Designing a minibinder against a bacterial DUF1643 domain-containing protein

The target is a bacterial DUF1643 domain-containing protein, with the sequence: MDNKMKSEAILSVDRKYRYVLTRTWDETLPNIMFVGLNPSTADETTDDPTIRRCINFAKSWGYGGLYMVNLFAYRSTNPNNIRIVDNPIGDNNDSYISHYAKLSDKVVACWGNRGSYQKRSKEVTNLLEEIYCFGQNKSGEPKHPLYLKKEISLIKYK

The starting minibinder has the sequence: QEEYYSISEVEEEIGPEGMEYQQRNPEVRRLYQQIAEAVRRRASLETVEELQDQRHQVVRELIQ

Structure prediction before any mutation:
Amino acid sequence: MDNKMKSEAILSVDRKYRYVLTRTWDETLPNIMFVGLNPSTADETTDDPTIRRCINFAKSWGYGGLYMVNLFAYRSTNPNNIRIVDNPIGDNNDSYISHYAKLSDKVVACWGNRGSYQKRSKEVTNLLEEIYCFGQNKSGEPKHPLYLKKEISLIKYK
Amino acid sequence: QEEYYSISEVEEEIGPEGMEYQQRNPEVRRLYQQIAEAVRRRASLETVEELQDQRHQVVRELIQ
Repeated sequence: MDNKMKSEAILSVDRKYRYVLTRTWDETLPNIMFVGLNPSTADETTDDPTIRRCINFAKSWGYGGLYMVNLFAYRSTNPNNIRIVDNPIGDNNDSYISHYAKLSDKVVACWGNRGSYQKRSKEVTNLLEEIYCFGQNKSGEPKHPLYLKKEISLIKYK
Repeated sequence: QEEYYSISEVEEEIGPEGMEYQQRNPEVRRLYQQIAEAVRRRASLETVEELQDQRHQVVRELIQ
């Protein structure tokens, strides 16, 4: 009998920021961390299509769980709101990124071309040691996972 | 001279698999045409990004 998926999230008190989303389906296997642009609708119990795709990638690669963190922790279904709000990063975001990277076997950057906003992709890349991605755009930014084929492999980003 | 998207940056973000959704769904195709027009007239980053996000949302609903 397979274990149920353990689902957790770390949000700010006002729930405007989601710092970490956790999904675990096999505690005997290592975890992998994905770094996206900004959180959308997923929370403690609800997945969105991007989270479901990342779960499937992680399972196919032999991981037992994932962490999703983001360059900007501000929650919005409209990613353009990171340009509008006063503090799209979130005060605790760098601490959570660093902490969960240390708990992870691999770190995968998948934030897309908008990651360059406020030099944020460079800031986060500097926090992390080894980073992988699905591929790089001509800009040097890593591809977003939404459209990728199931069989795609990771390449080294940093 | 301020920041504007080029059509190549838009197409690269979408990728070839993402572009294929235009063959399967007329709303995805229409939104891409609006994006291309906005890029051609050098609309603001925000305007192009709003259209990109609308297109992404339609595709997310198709992927399920």

All structures and binding effects described here come from computation, and none from measurement.

What happens when the starting design receives E17A/E46D/I63L? The start cannot be placed reliably on the target, so the old residues have no known partners. The variant is inferior by the score, and the start remains the current lead. Its position is still uncertain, leaving no contacts to explain the decline.

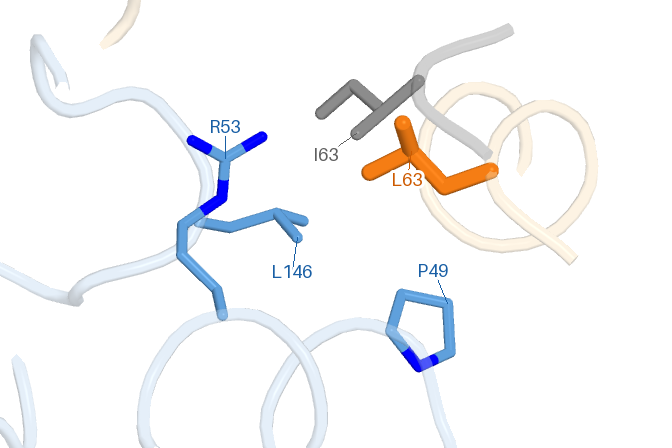
The binder's I63L edit near target P49, R53 and L146, with the old side chain in gray, the new one in orange and target residues in blue. Each close-up shows one of several predicted models, with close polar atoms joined by dashes; the text goes by what most predictions agree on, which may be fewer bonds.

How does the start respond to E12D/R55Y/R60A? Again, the old residues have no dependable contacts. The modelled interface improves, and this variant becomes the current lead. The binder now has a defined position: its D12 lies against target N137 and K138 and hydrogen-bonds to the K138 backbone, its Y55 rests on target Y147, and its A60 meets target P49 and L146. Removing two arginines plausibly suits a site rich in positive charge, but no single edit can take the credit.

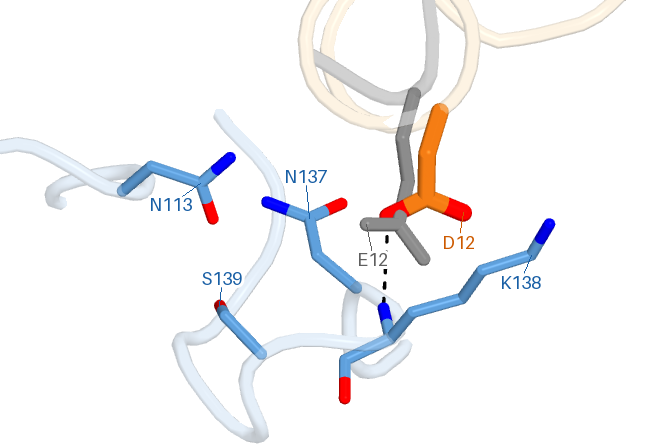
The E12D edit with target N113, N137, K138 and S139.

What does E9Q/E46R/Q52G do to the current lead? Binder E9 only grazes target N113, binder E46 touches target R83 and makes a backbone hydrogen bond to target N80, and binder Q52 has no lasting partner. The combination is predicted to be harmless, with no real gain, and is not kept. Q9 and G52 engage the target as little as before, while R46 keeps the hydrogen bond and leans on N80 instead of R83. That bond probably survives because it uses the main chain.

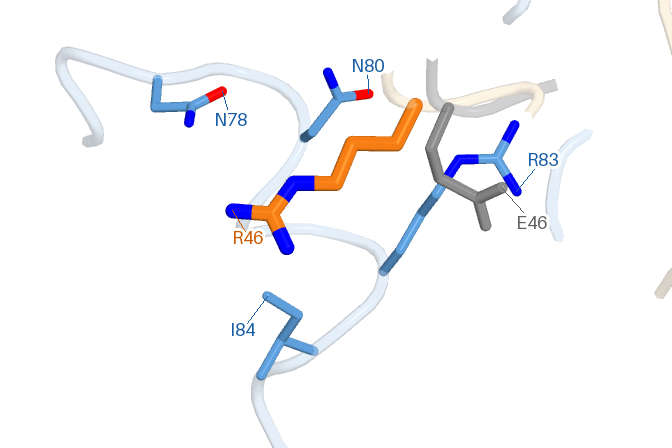
The E46R edit with target N78, N80, R83 and I84.

What is the effect of E13N? Binder E13, in the first helix, lies against target N113 and hydrogen-bonds to its backbone. The edit is predicted to diminish binding sharply and is dropped. The binder no longer settles in a reliable position. Asparagine is shorter and uncharged, so it may miss the N113 backbone, and it gives up a negative charge near target R114 and K138.

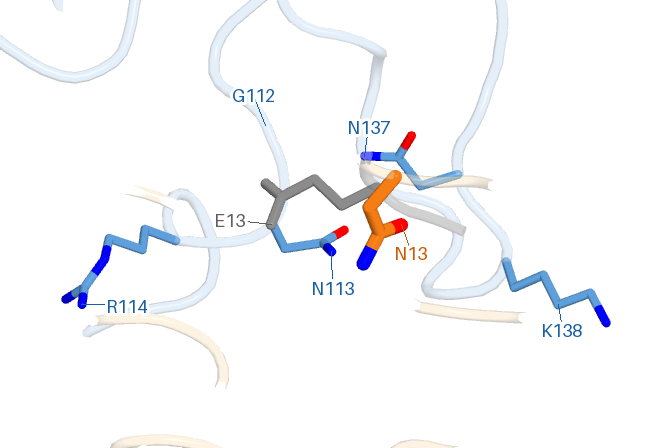
The E13N edit with target G112, N113, R114, N137 and K138.

How does G18E/Y55Q/Q64E fare? Binder G18 brushes target Y147, binder Y55 rests against that same ring, and the terminal Q64 lightly touches target P49 and R52. The modelled interface deteriorates badly, so the current lead stands. No trustworthy placement remains. Losing the aromatic contact at 55 or crowding Y147 with a side chain at 18 could be responsible, but the three edits cannot be separated.

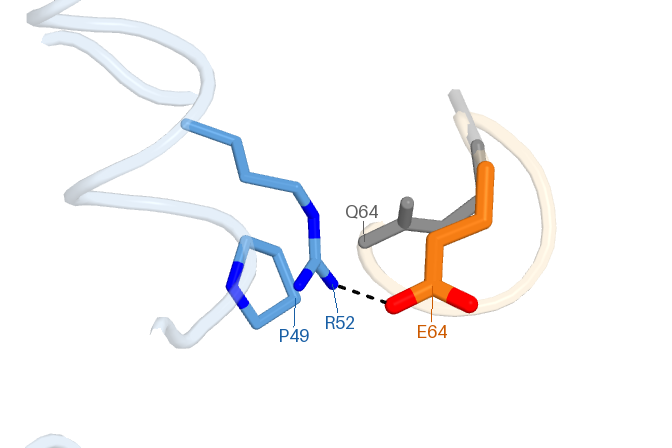
The Q64E edit with target P49 and R52.

What follows from I63M? Binder I63, near the end of the fourth helix, sits against target L146. The variant is level with the current lead by the score and is not adopted. Methionine keeps the L146 contact and also reaches target R53. Either nonpolar side chain seems able to cover the leucine, and the extra reach brings no evident benefit.

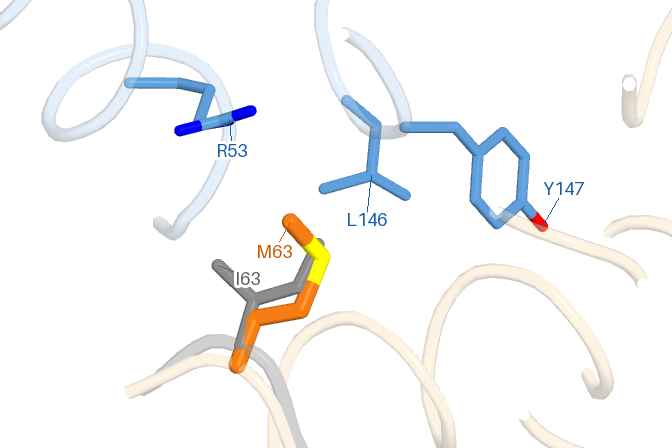
The I63M edit with target R53, L146 and Y147.

And what about I63L, which replaces the same isoleucine against target L146? Predicted binding is essentially unchanged, and I63 stays. Leucine also meets L146. Elsewhere, binder D12 gains hydrogen bonds to target N113 and the backbone of target S139, and binder E49 gains contact with target R83, without a net advantage. Position 63 appears to accept several nonpolar shapes.

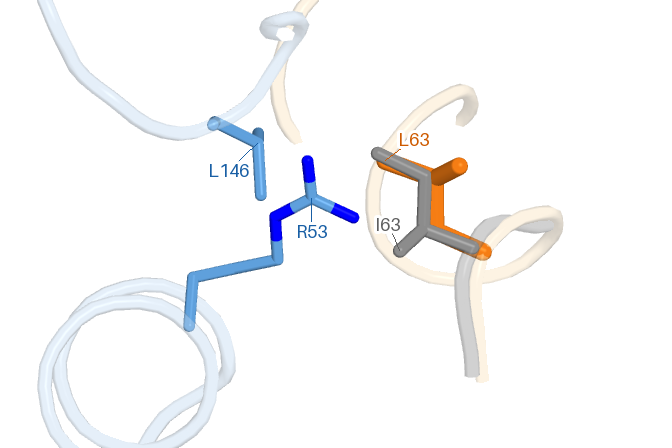
The I63L edit with target R53 and L146.

What does D53P do? Binder D53, within the fourth helix, touches target P79 and forms a salt bridge with target R114. The edit is predicted to be very harmful and is discarded. The binder's placement becomes uncertain. Proline removes the charge that pairs with R114 and lacks the backbone NH needed for helical hydrogen bonding, so the damage may involve both the contact and the helix that carries it.

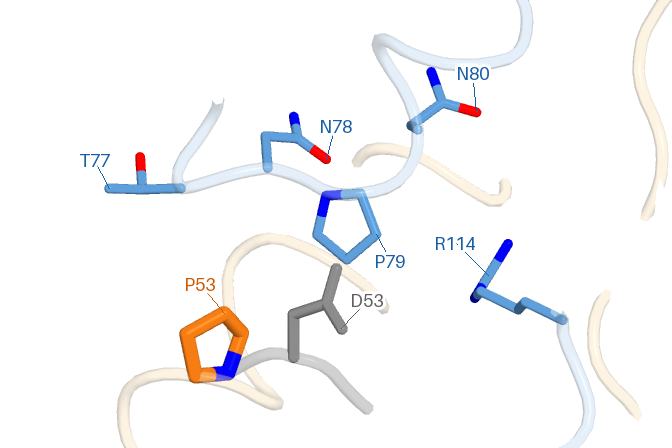
The D53P edit with target T77, N78, P79, N80 and R114.

How does the design respond to V59K? Binder V59 nestles against the ring of target Y147. This variant is far inferior by the score, and valine is retained. The model can no longer dock the binder with confidence. A long, charged lysine probably fits poorly where a compact nonpolar group covered the ring, and it brings positive charge to an already basic site.

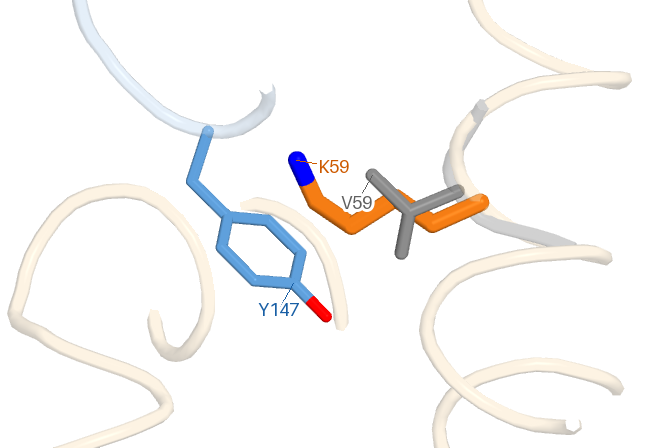
The V59K edit with target Y147, with the variant laid onto the earlier design's pose.

What comes of I14V/E17Y/Y55F? Binder I14 skims target Y147, binder E17 in the second helix lies along target K149, and binder Y55 contacts Y147. Together the edits are predicted to diminish binding greatly, and none is kept. The complex loses its defined arrangement. The variant trims a methyl group and a hydroxyl around Y147 and removes an acid beside K149, and any of these could contribute.

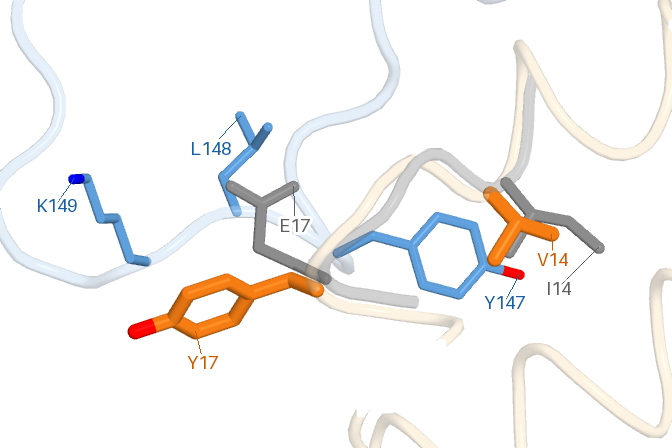
The E17Y and I14V edits with target Y147, L148 and K149.

What is the result of E46L? Binder E46 touches target R83 and hydrogen-bonds through its backbone to target N80. The edit is predicted to boost binding, and the variant becomes the current lead. Leucine preserves the backbone bond, while contact with R83 shifts to binder E49 in this model. An acid is apparently unnecessary at 46, as the variant with arginine there also suggested. Leucine's preference for helices may help, though the contacts do not fully explain the gain.

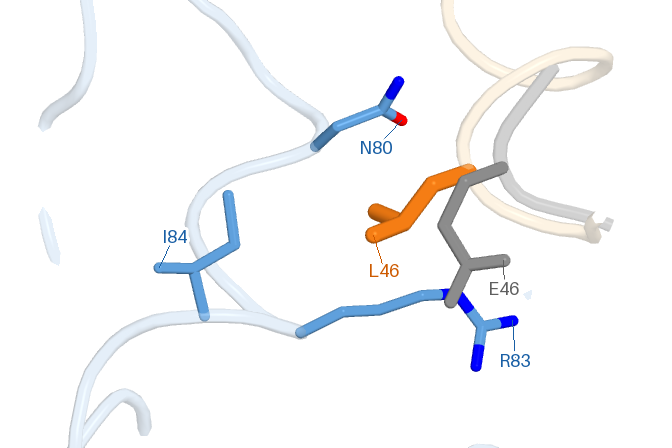
The E46L edit with target N80, R83 and I84.

What does E17Y do by itself? Binder E17 runs alongside target K149. The modelled interface deteriorates markedly, and the current lead is unchanged. The tyrosine contacts target Y147 instead of K149, and binder H56 picks up contact with target L146. These additions apparently cannot replace an acid next to the lysine. The edit may therefore also account for part of the loss in I14V/E17Y/Y55F.

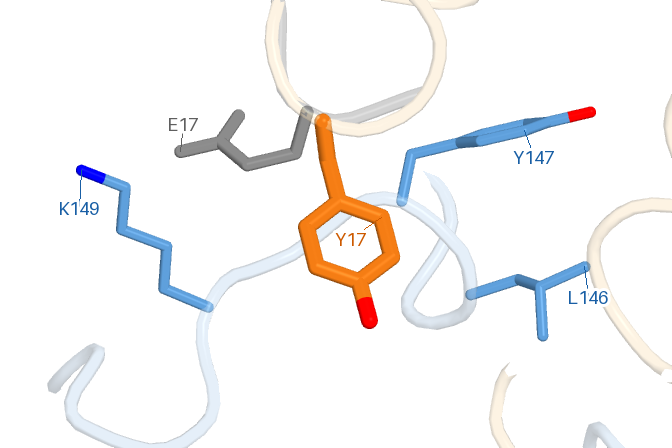
The E17Y edit with target L146, Y147 and K149.

How does L46A/E50D/Y55R compare with the current lead? Binder L46 makes the backbone hydrogen bond to target N80, binder E50 grazes target N78 and N80, and binder Y55 rests on target Y147. The set is predicted to be strongly harmful and is rejected. A46 keeps the bond and D50 remains marginal, but R55 hardly reaches Y147, and binder L45 and E49 no longer nestle against target R83. Looser packing at both patches is a likely cause, though no edit is isolated.

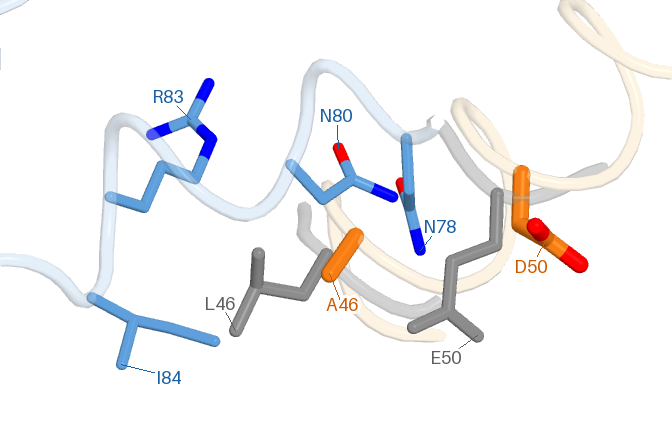
The L46A and E50D edits with target N78, N80, R83 and I84.

What happens with D12V/E49A/D53Y? Binder D12 touches target N137 and K138 and hydrogen-bonds to the K138 backbone. Binder E49 lies against target R83 and R114, forming a salt bridge with R83, while binder D53 touches target P79 and pairs with R114. By the score the variant is much inferior, and it is set aside. It has no dependable position on the target. Removing three acids that face basic residues probably costs too much charge complementarity, although their separate shares are unknown.

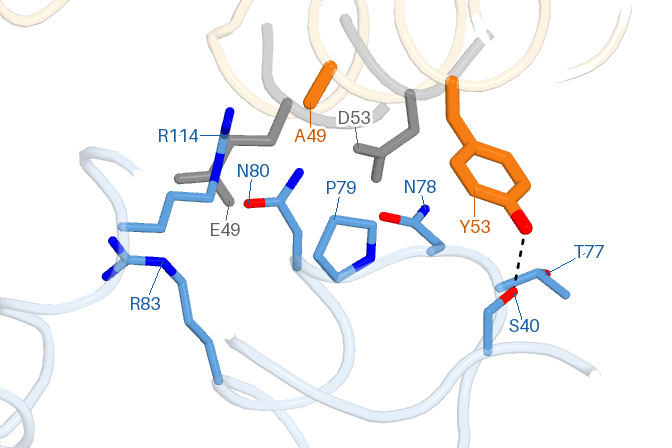
The D53Y and E49A edits with target S40, T77, N78, P79, N80, R83 and R114.

What about D12E/E49H/Y55F? Here the old binder residues are D12 at target N137 and K138, E49 at target R83 and R114, and Y55 at target Y147. Predicted binding diminishes steeply, so all three stay as they were. The placement is again unreliable. Histidine cannot be expected to keep the salt bridge to R83, a longer acid at 12 may miss the K138 backbone, and phenylalanine lacks tyrosine's hydroxyl. Which matters most is unresolved.

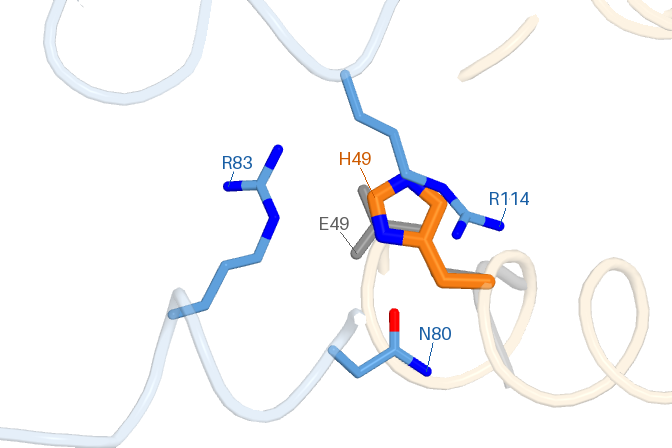
The E49H edit with target N80, R83 and R114.

What effect does H56M have? Binder H56 lies against target Y147 and hydrogen-bonds to it. The modelled interface improves greatly, making this variant the current lead. Methionine gives up the hydrogen bond but spreads across target H144, L146 and Y147. Its flexible, nonpolar side chain probably fills this patch better than the polar ring does. The gain comes even though binder L45 and E49 lose packing against target R83 and binder Q64 loses a hydrogen bond to target R52.

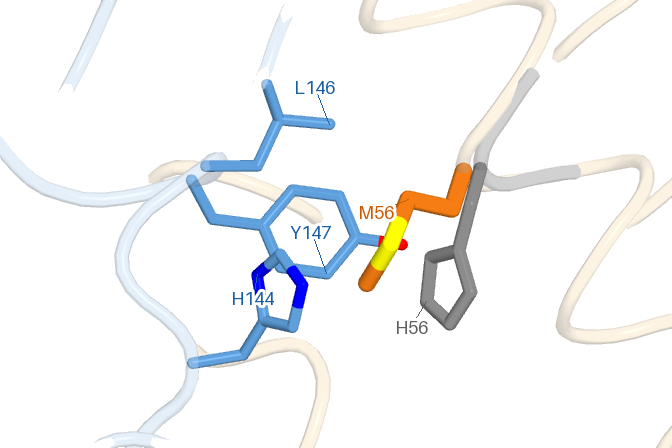
The H56M edit with target H144, L146 and Y147.

How does E9F fare? Binder E9 makes only glancing contact with target N113. The edit is predicted to be harmless but no more than that, and is not carried forward. Phenylalanine lies against target N113 and S139. Covering these polar residues at the edge of the site seems to offer little, and the similar result with the glutamine-containing variant suggests that position 9 is permissive.

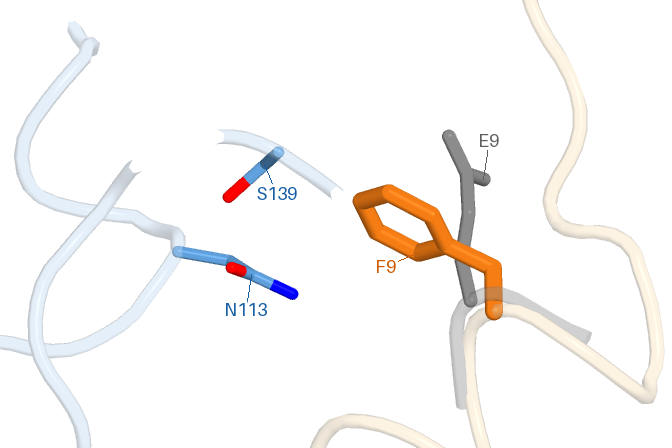
The E9F edit with target N113 and S139.

What does N25D/D53N/M56E bring? Binder N25, in a loop, has no persistent partner. Binder D53 touches target P79 and forms the salt bridge to target R114, and binder M56 covers target H144, L146 and Y147. The variant is inferior by the score and is not kept. D25 stays uninvolved, N53 retains P79 but trades the salt bridge for a hydrogen bond, and E56 loses H144. Binder D12 gains hydrogen bonds to target N113 and the S139 backbone, and binder E17 meets target Y147, without making up the difference. The weaker pairing with R114 and a charge on the nonpolar patch are both plausible causes.

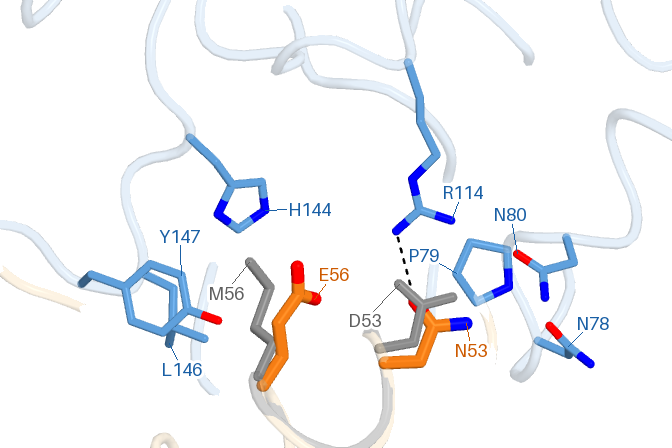
The D53N and M56E edits with target N78, P79, N80, R114, H144, L146 and Y147.

What is the consequence of L45V? Binder L45 only brushes target R83. The modelled interface holds about steady, and the current lead is retained. Valine touches R83 just as lightly, and binder Q64 regains its hydrogen bond to target R52. Position 45 seems too peripheral for this change in size to matter.

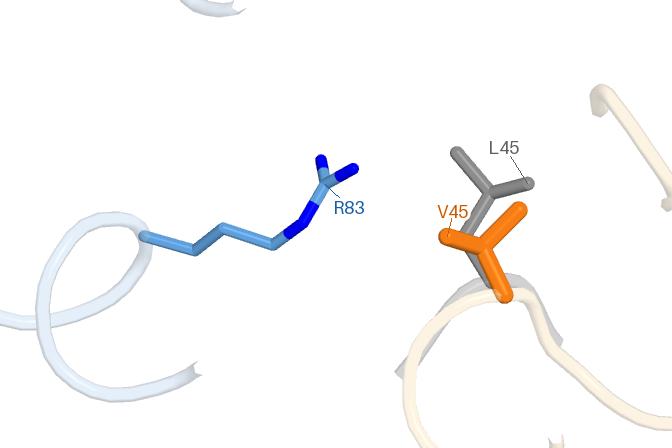
The L45V edit with target R83.

The best design overall carries E12D/E46L/R55Y/H56M/R60A. It is far superior to the start by the score and has a confidently predicted interface. Its sequence is: QEEYYSISEVEDEIGPEGMEYQQRNPEVRRLYQQIAEAVRRRASLLTVEELQDQYMQVVAELIQ

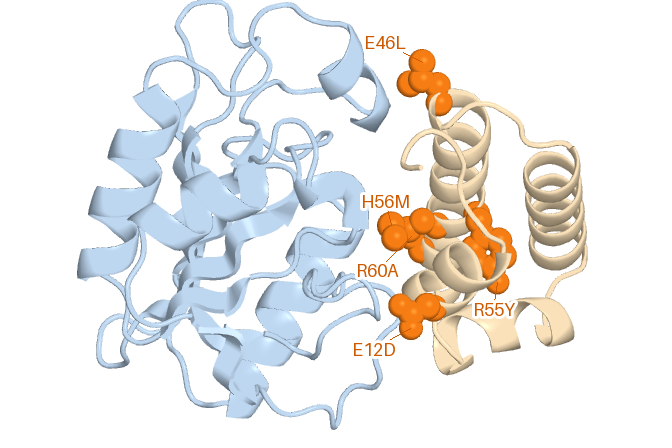
The final complex, with the target in pale blue, the binder in pale orange and the side chains that differ from the start as orange spheres.

For this target, the predictions favor nonpolar and aromatic side chains around its H144, L146 and Y147. Binder M56 spans all three and is the clearest single gain. Binder I14, Y55 and V59 surround Y147, the small A60 fits against target P49 and L146, and position 63 covers L146 about equally well with isoleucine, leucine or methionine.

Around that patch, the predictions favor acids. Binder E17 pairs with target K149, binder E49 with target R83, and binder D53 with target R114, while binder D12 and E13 hydrogen-bond to the backbones of target K138 and N113. Leucine is preferred at binder position 46, where it holds a backbone bond to target N80 and, in the final model, lies against N80 and R83. Binder positions 9 and 45 appear tolerant.

The single edits to avoid, by these predictions, are asparagine at 13, tyrosine at 17, proline at 53 and lysine at 59. Replacing binder D12, E49 or Y55 also looks risky, although that evidence comes only from combined edits. Extra contacts are not enough in themselves: the modelled interface is best with close nonpolar packing around target L146 and Y147 and with the acids that face the target's basic residues left in place.